User: The target is a bacterial N-acetyltransferase domain-containing protein.

Target sequence: MAMNLEFKKINLARDYDFCVAARRDAYVCSFHRDDGFDAFLAGYRERMTTRLTSREWHYLHVWRGGEIVGQLEFRTSSSEPDSGYVHLIYLTPQARGQGLVALLLQHVAHTMQQAGCRRAVLSVSRLNLRALRFYRRCGWRYLGPNPKHAETDFYEYRLPDPA

Starting minibinder sequence: MLTPREQELWEEAKPWHALASRWIRLYRAGKAGSAEFKAIDAEMTEIRRALEQKYTMKEIVEVLAKELGADDPRVILMRGFFLAEDEN

Co-folded model of the target and the binder:
């Protein structure tokens, strides 16, 4: 019952306010402040609108029991060959601590694998200790510092080979 | 062993990886705000953009890895610049 998740394309007209709240919460979790959030938010709705029509961009809400409990933003391509890029894996505070984040990662990894990706990459703030512990526990490996955002580092996850 | 295309890439990338050593030293020393760092960073950006007009990211990173070693900090740095472009 608690493990019964549905992954649905974001309904932007209805649920954009949830998207903004989710990104603000994730931003505060990453940097322990919100003084750069308005700059991120500039153009966010427009980018999402354009990307929702794309086969490579995935903007999903995670539903459980008729309620949105999470949000996924990822791409099944990147500048690296055969790599997807994870922009957001998010659970509401109320949904955390229940093992659901592993299901979100499984969905992302499965979607990327089906699109032909062999790995996934993301950046994560060194201050987001919870996220770092989760990623390391799930087998993500450190790649190196982000030269454009000094407070973040890149990690990669190797997707299983197709049988 | 570099192909002729890879050899051309390597020659064009030489100014970049020479600057990358200085970039890395300054970054590790906490001097990313310095005028020297900013000038180096800007020059490296121009060289990387020029390489991107002729070569794919895969080609660039692979040639640097062949010549410098896959774990060389400058190879990791080049890969990081490409990944940073994917963040938006």
């Amino acid at each position: 019952m608690a493990m019964n998740l549905e992954f649905k394309k974001i309904n932007l007209a209805r649920d954009y306010d949830f998207c903004v709240a989710a990104r603000r919460d994730a931003y505060v979790c990453s940097f322990h402040r919100d003084d750069g959030f308005d700059a991120f938010l500039a153009g966010y709705r427009e980018r999402m609108t354009t990307r929702l029509t794309s086969r490579e961009w995935h903007y999903l809400h995670v539903w459980r029991g008729g309620e949105i409990v999470g949000q996924l933003e990822f791409r099944t391509s990147s500048s690296e060959p055969d790599s997807g890029y994870v922009h957001l894996i998010y659970l509401t505070p109320q949904a955390r601590g229940q093992g659901l984040v592993a299901l979100l990662l499984q969905h992302v990894a499965h979607t990327m694998q089906q699109a032909g990706c062999r790995r996934a990459v993301l950046s994560v703030s060194r201050l987001n200790l919870r996220a770092l512990r989760f990623y390391r526990r799930c087998g993500w490996r450190y790649l190196g510092p982000n030269p454009k955002h000094a407070e973040t580092d890149f990690y990669e996850y190797r997707l299983p080979d197709p049988a | 062993m570099l192909t002729p295309r890879e050899q051309e890439l390597w020659e064009e990338a030489k100014p970049w990886h020479a600057l990358a050593s200085r970039w890395i030293r300054l970054y590790r020393a906490g001097k990313a705000g310095s005028a020297e760092f900013k000038a180096i960073d800007a020059e490296m950006t121009e060289i990387r953009r020029a390489l991107e007009q002729k070569y794919t990211m895969k080609e660039i990173v692979e040639v640097l890895a062949k010549e410098l070693g896959a774990d060389d900090p400058r190879v990791i740095l080049m890969r990081g610049f490409f990944l940073a472009e994917d963040e938006n």

Reply: All structures and binding outcomes discussed here are computed by a model, and none is measured.

User: In the binder's fourth helix, F81 rests against the target's P147 and K148. What does F81->R do?

Reply: It is predicted to destabilize the complex, so the starting sequence remains the working design. The variant has no reliable pose, but a positive charge beside the target's K148 may be unfavorable.

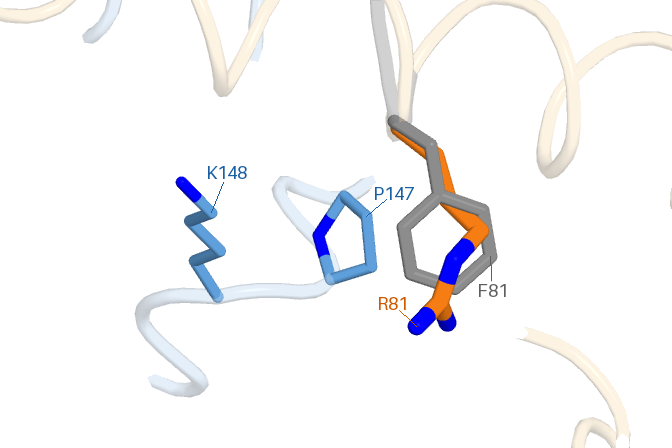
F81->R near P147 and K148, with the old side chain gray, the new one orange and target residues blue. The close-ups each come from a single predicted structure, whose polar contacts are dashed; only those that persist from model to model count as bonds in the text.

User: Binder R79, in the same helix, forms salt bridges with the target's E80 and E156, touches L143 and lies near the like-charged R119. What about R79->N?

Reply: This mutation is predicted to destabilize the complex and is dropped. Its placement is uncertain, though short, neutral asparagine could not replace arginine's salt bridges.

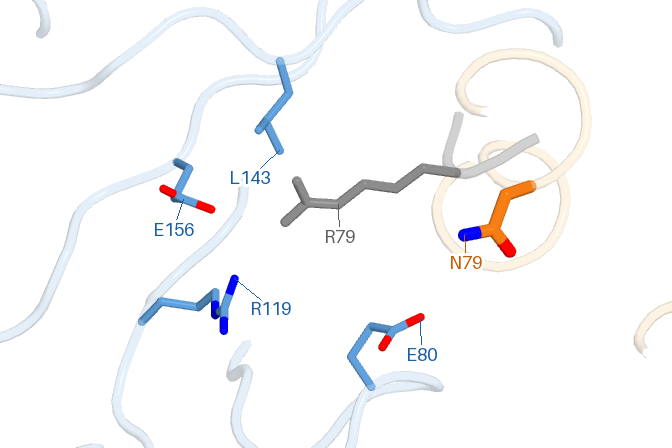
R79->N with target E80, R119, L143 and E156.

User: Binder E87 hydrogen-bonds to the target's S123, N146 and H149, and through its backbone to H87. How does E87->L fare?

Reply: Predicted stability is about the same, and E87 stays. Leucine gives up those bonds and leans on the target's Y85, while binder M57 gains contact with target S79. The new packing may offset the lost polar contacts.

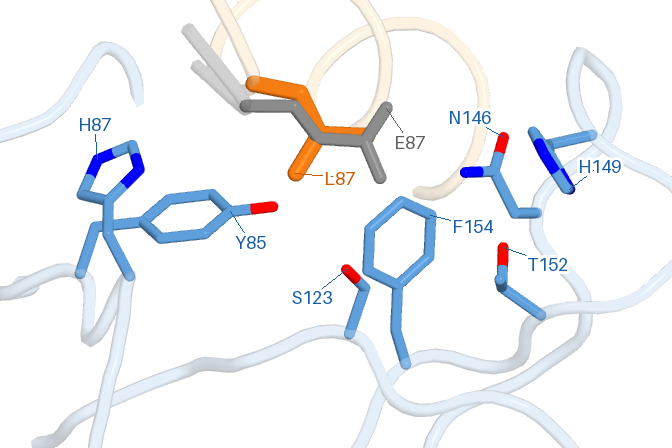
E87->L with target Y85, H87, S123, N146 and H149.

User: Binder L77, also in the fourth helix, sits against the target's P147. What happens with L77->H?

Reply: Histidine is predicted to destabilize the complex, so leucine stays. No dependable pose emerges. A flat, polar ring may fit the proline less well than leucine does.

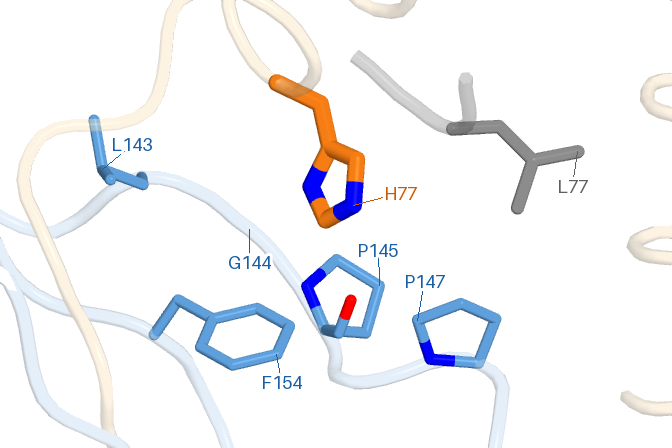
L77->H overlaid on the earlier design's pose, near target L143, P145, P147 and F154.

User: And A84->L, where the binder's alanine touches the target's K148?

Reply: The variant is set aside because it is predicted to destabilize the complex. The model cannot place it with confidence; perhaps there is little room for more than a methyl group.

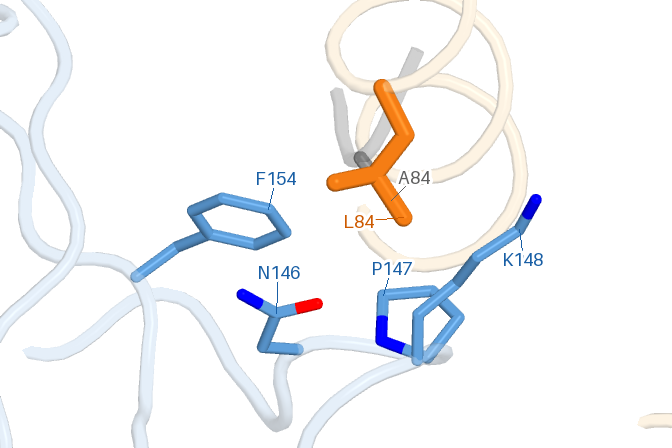
A84->L with target N146, P147, K148 and F154.

User: Back at binder F81, beside target P147 and K148, what does F81->I give?

Reply: Isoleucine is predicted to destabilize the complex and is not kept. The pose is unresolved, but the result suggests that being hydrophobic is not enough here.

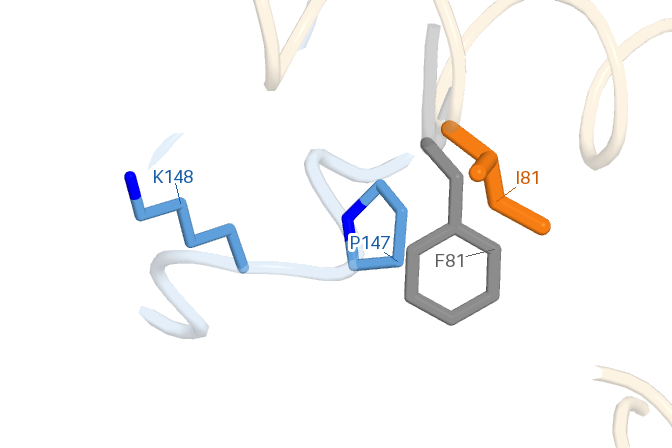
F81->I with target P147 and K148.

User: What about F81->Q, against the same target residues?

Reply: Stability is predicted to be essentially unchanged, and F81 stays. With no trustworthy pose, contacts cannot explain why glutamine is tolerated. It is neither charged like arginine nor branched near the backbone like isoleucine, which may matter.

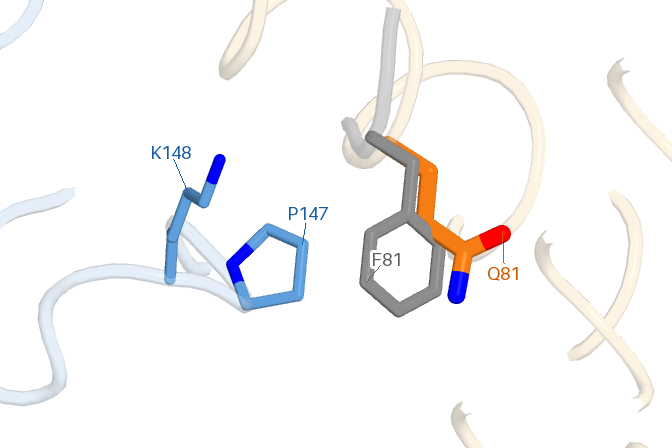
F81->Q with target P147 and K148.

User: What if the binder's contact with target P147 is altered by L77->V?

Reply: That is predicted to destabilize the complex, and the working design stands. The binding arrangement is uncertain. Valine is shorter and less suited to helices, so it may hold the proline poorly.

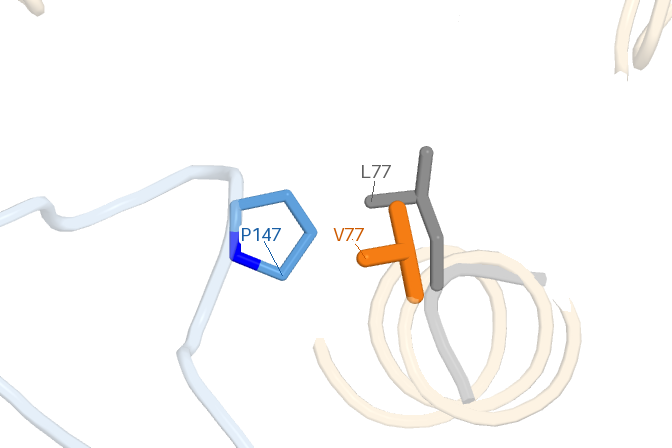
L77->V with target P147.

User: Binder F82, in the fourth helix, makes a backbone hydrogen bond to the target's S79. What does F82->S do?

Reply: Serine is predicted to destabilize the complex and is discarded. The model settles on no clear pose. Any residue has a backbone to offer, so the ring may matter indirectly, perhaps by supporting the helix.

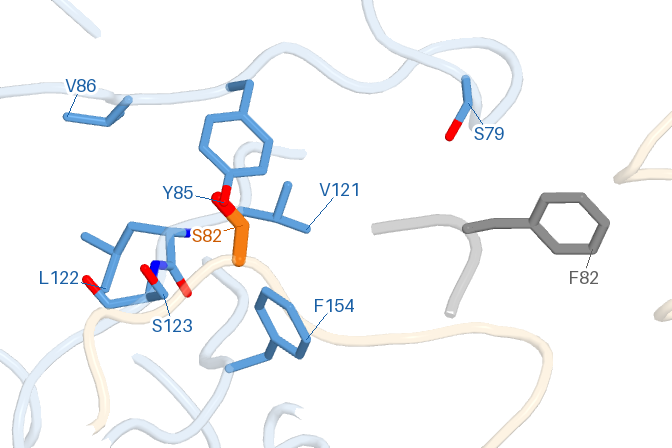
F82->S overlaid on the earlier design's pose, near target S79, Y85, V121, S123 and F154.

User: And F82->Y, at that same backbone contact with target S79?

Reply: Tyrosine is predicted to stabilize the complex, and this variant becomes the working design. The backbone bond persists and nothing new appears, so contacts do not explain the gain. Together with the serine result, it suggests a preference for an aromatic ring.

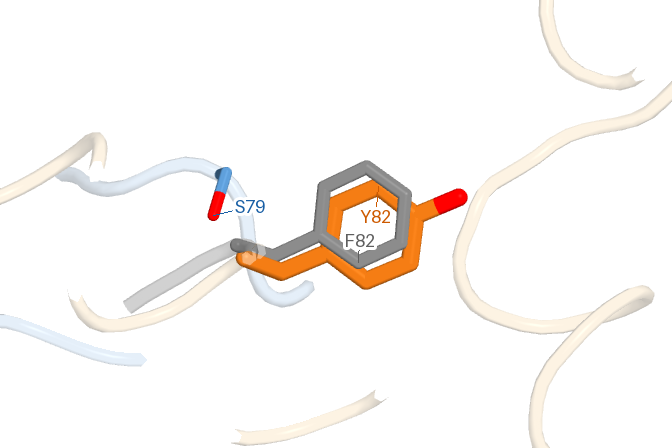
F82->Y with target S79.

User: How does L77->M fare at the binder's contact with target P147?

Reply: It is predicted to destabilize the complex severely, so L77 remains. There is no reliable pose to inspect. Since histidine, valine and methionine all fall short, leucine's particular shape probably matters, either against the proline or within the binder.

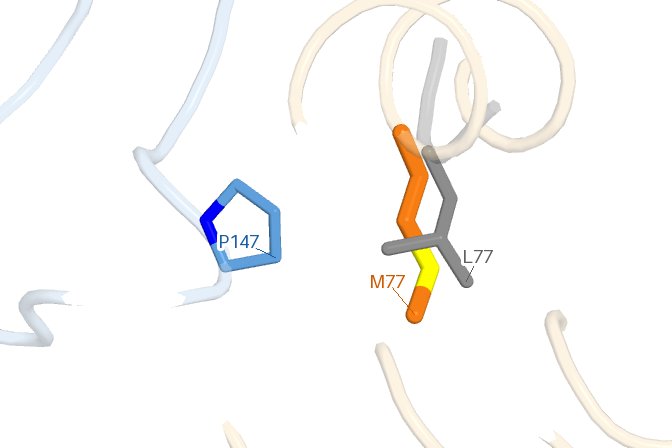
L77->M with target P147.

User: Binder A32, in a loop, and E52, in the second helix, have no lasting contact with the target. What do A32->Y and E52->R do together?

Reply: The pair is predicted to stabilize the complex, and both enter the working design. R52 hydrogen-bonds to the backbone of target S79, while Y32 makes no consistent contact. Elsewhere, binder R48 approaches the like-charged target K148, and binder D41 loses its salt bridge to that lysine. Binder R79 loses its bridge to target E80 but also moves away from R119. The new hydrogen bond may help, although neither mutation can be credited alone.

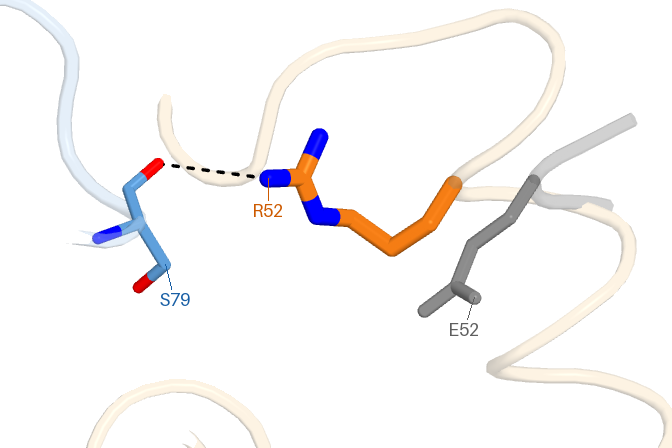
E52->R with target S79.

User: Binder M57, in the third helix, lies against the target's E80. What comes of M57->K?

Reply: Lysine is predicted to stabilize the complex strongly and joins the working design. K57 hydrogen-bonds to target S79. Binder Y27 now meets target P145 and A150, and binder Y32 also reaches A150, while binder D86 loses its salt bridge and backbone bond to target R75. A positive hydrogen-bond donor plausibly suits the loop carrying S79 and the acidic E80, and the distant changes suggest that the binder settles differently.

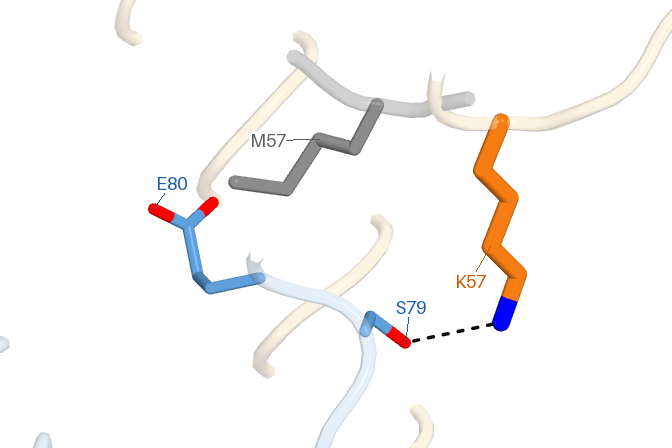
M57->K with target S79 and E80.

User: Binder W23, in the first helix, rests on the target's P147, while L68, in the third, makes no regular target contact. What about W23->Y with L68->V?

Reply: Together they are predicted to destabilize the complex markedly, and neither is kept. Y23 only grazes P147, and V68 stays off the interface. The smaller ring may cover the proline poorly, or valine may disturb the binder's fold; this variant cannot separate the two.

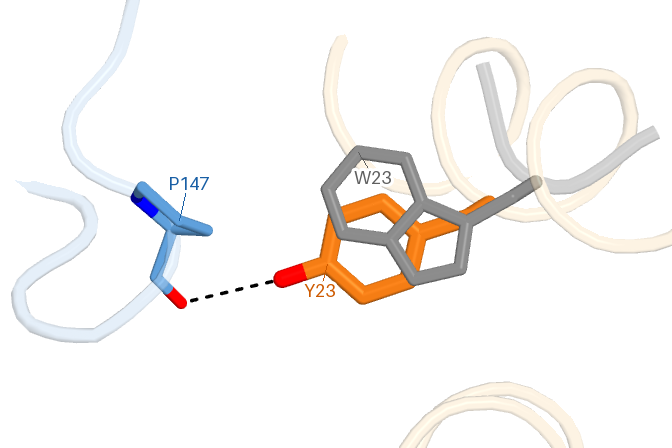
W23->Y with target P147.

User: Binder H17, in the first helix, has no persistent contact with the target. What does H17->L do?

Reply: It is predicted to leave stability much as it is, so H17 stays. Leucine also remains clear of the target, which probably explains the indifference. The salt bridge from binder D41 to target K148 returns without evident benefit.

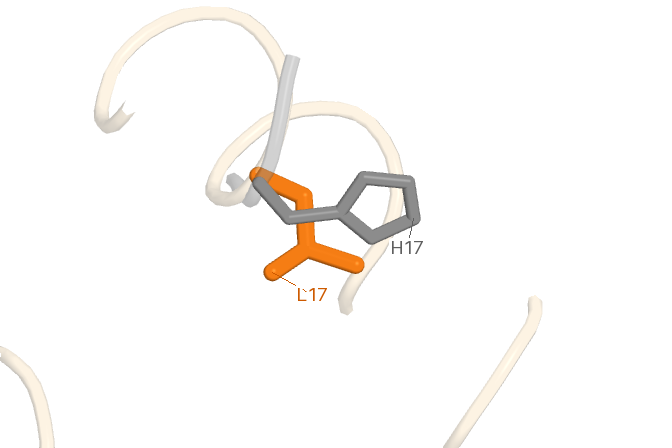
H17->L, with no target residue close enough to be drawn.

User: What happens with A84->Y, where the binder's alanine meets target K148?

Reply: This variant is predicted to destabilize the complex greatly and is dropped. Tyrosine touches the target's K148 and H149, and binder D41 and D86 regain salt bridges to target K148 and R75, respectively. However, binder K57 loses its bond to target S79. As with leucine, extra bulk may keep the binder from seating well, even though it adds contacts.

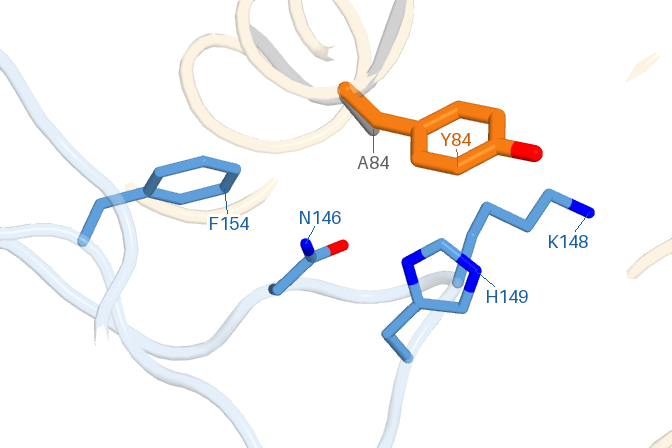
A84->Y with target N146, K148, H149 and F154.

User: Binder Y82 bonds through its backbone to target S79, and binder E87 hydrogen-bonds to target H87, S123, N146 and H149. How do Y82->N and E87->S fare together?

Reply: They are predicted to destabilize the complex sharply, leaving the working design as it is. No convincing pose results. Losing the ring fits the earlier result for F82->S, but shortening E87 may also contribute, so the cause cannot be pinned on either.

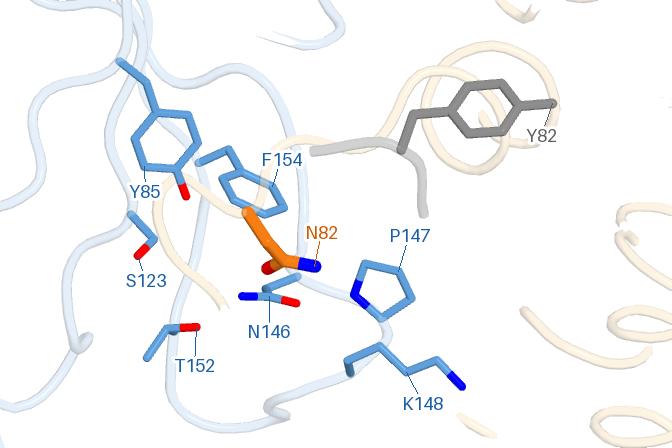
Y82->N overlaid on the earlier design's pose, near target Y85, S123, N146, P147, K148 and F154.

User: Which design is best overall, and what does this target want from a binder?

Reply: The best carries A32->Y, E52->R, M57->K and F82->Y. It is predicted to form a much more stable complex than the starting design, with a confidently modelled interface.

Final sequence: MLTPREQELWEEAKPWHALASRWIRLYRAGKYGSAEFKAIDAEMTEIRRALRQKYTKKEIVEVLAKELGADDPRVILMRGFYLAEDEN

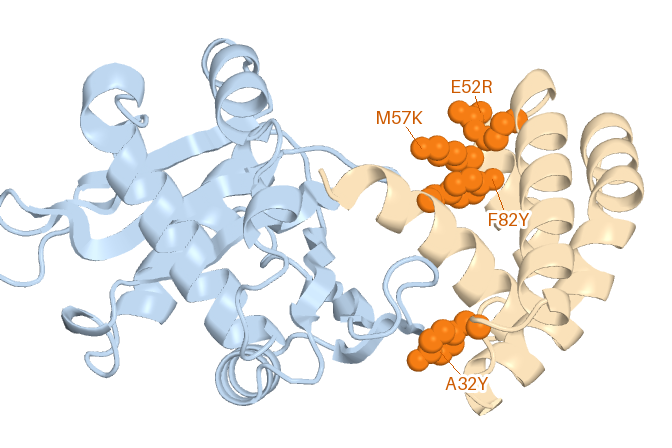
The final complex, with the target pale blue, the binder pale orange and side chains that differ from the start as orange spheres.

The predictions favor close packing around the target's loop from P145 to A150. Binder W23, L77 and F81 surround P147, while Y27 and Y32 cover A150. Leucine is preferred at binder position 77 and a small residue at 84, beside target K148. Position 81 suits phenylalanine and appears to tolerate glutamine.

At the target's S79 loop, they favor hydrogen bonding from binder K57 and D86, and an aromatic residue at 82, with tyrosine ahead of phenylalanine. R52 is retained, although its bond is absent from the final model. A long, positive side chain suits binder position 79, where arginine again pairs with target E80 as well as E156. Binder L83 supplies hydrophobic contact with target Y85, V121 and F154, though it is never varied. Position 87 accepts either glutamate's hydrogen bonds or leucine's packing.

In the binder, the predictions argue against bulk at 84, small polar residues at 79 or 82, arginine or isoleucine at 81, histidine, valine or methionine at 77, and the combination of W23->Y with L68->V.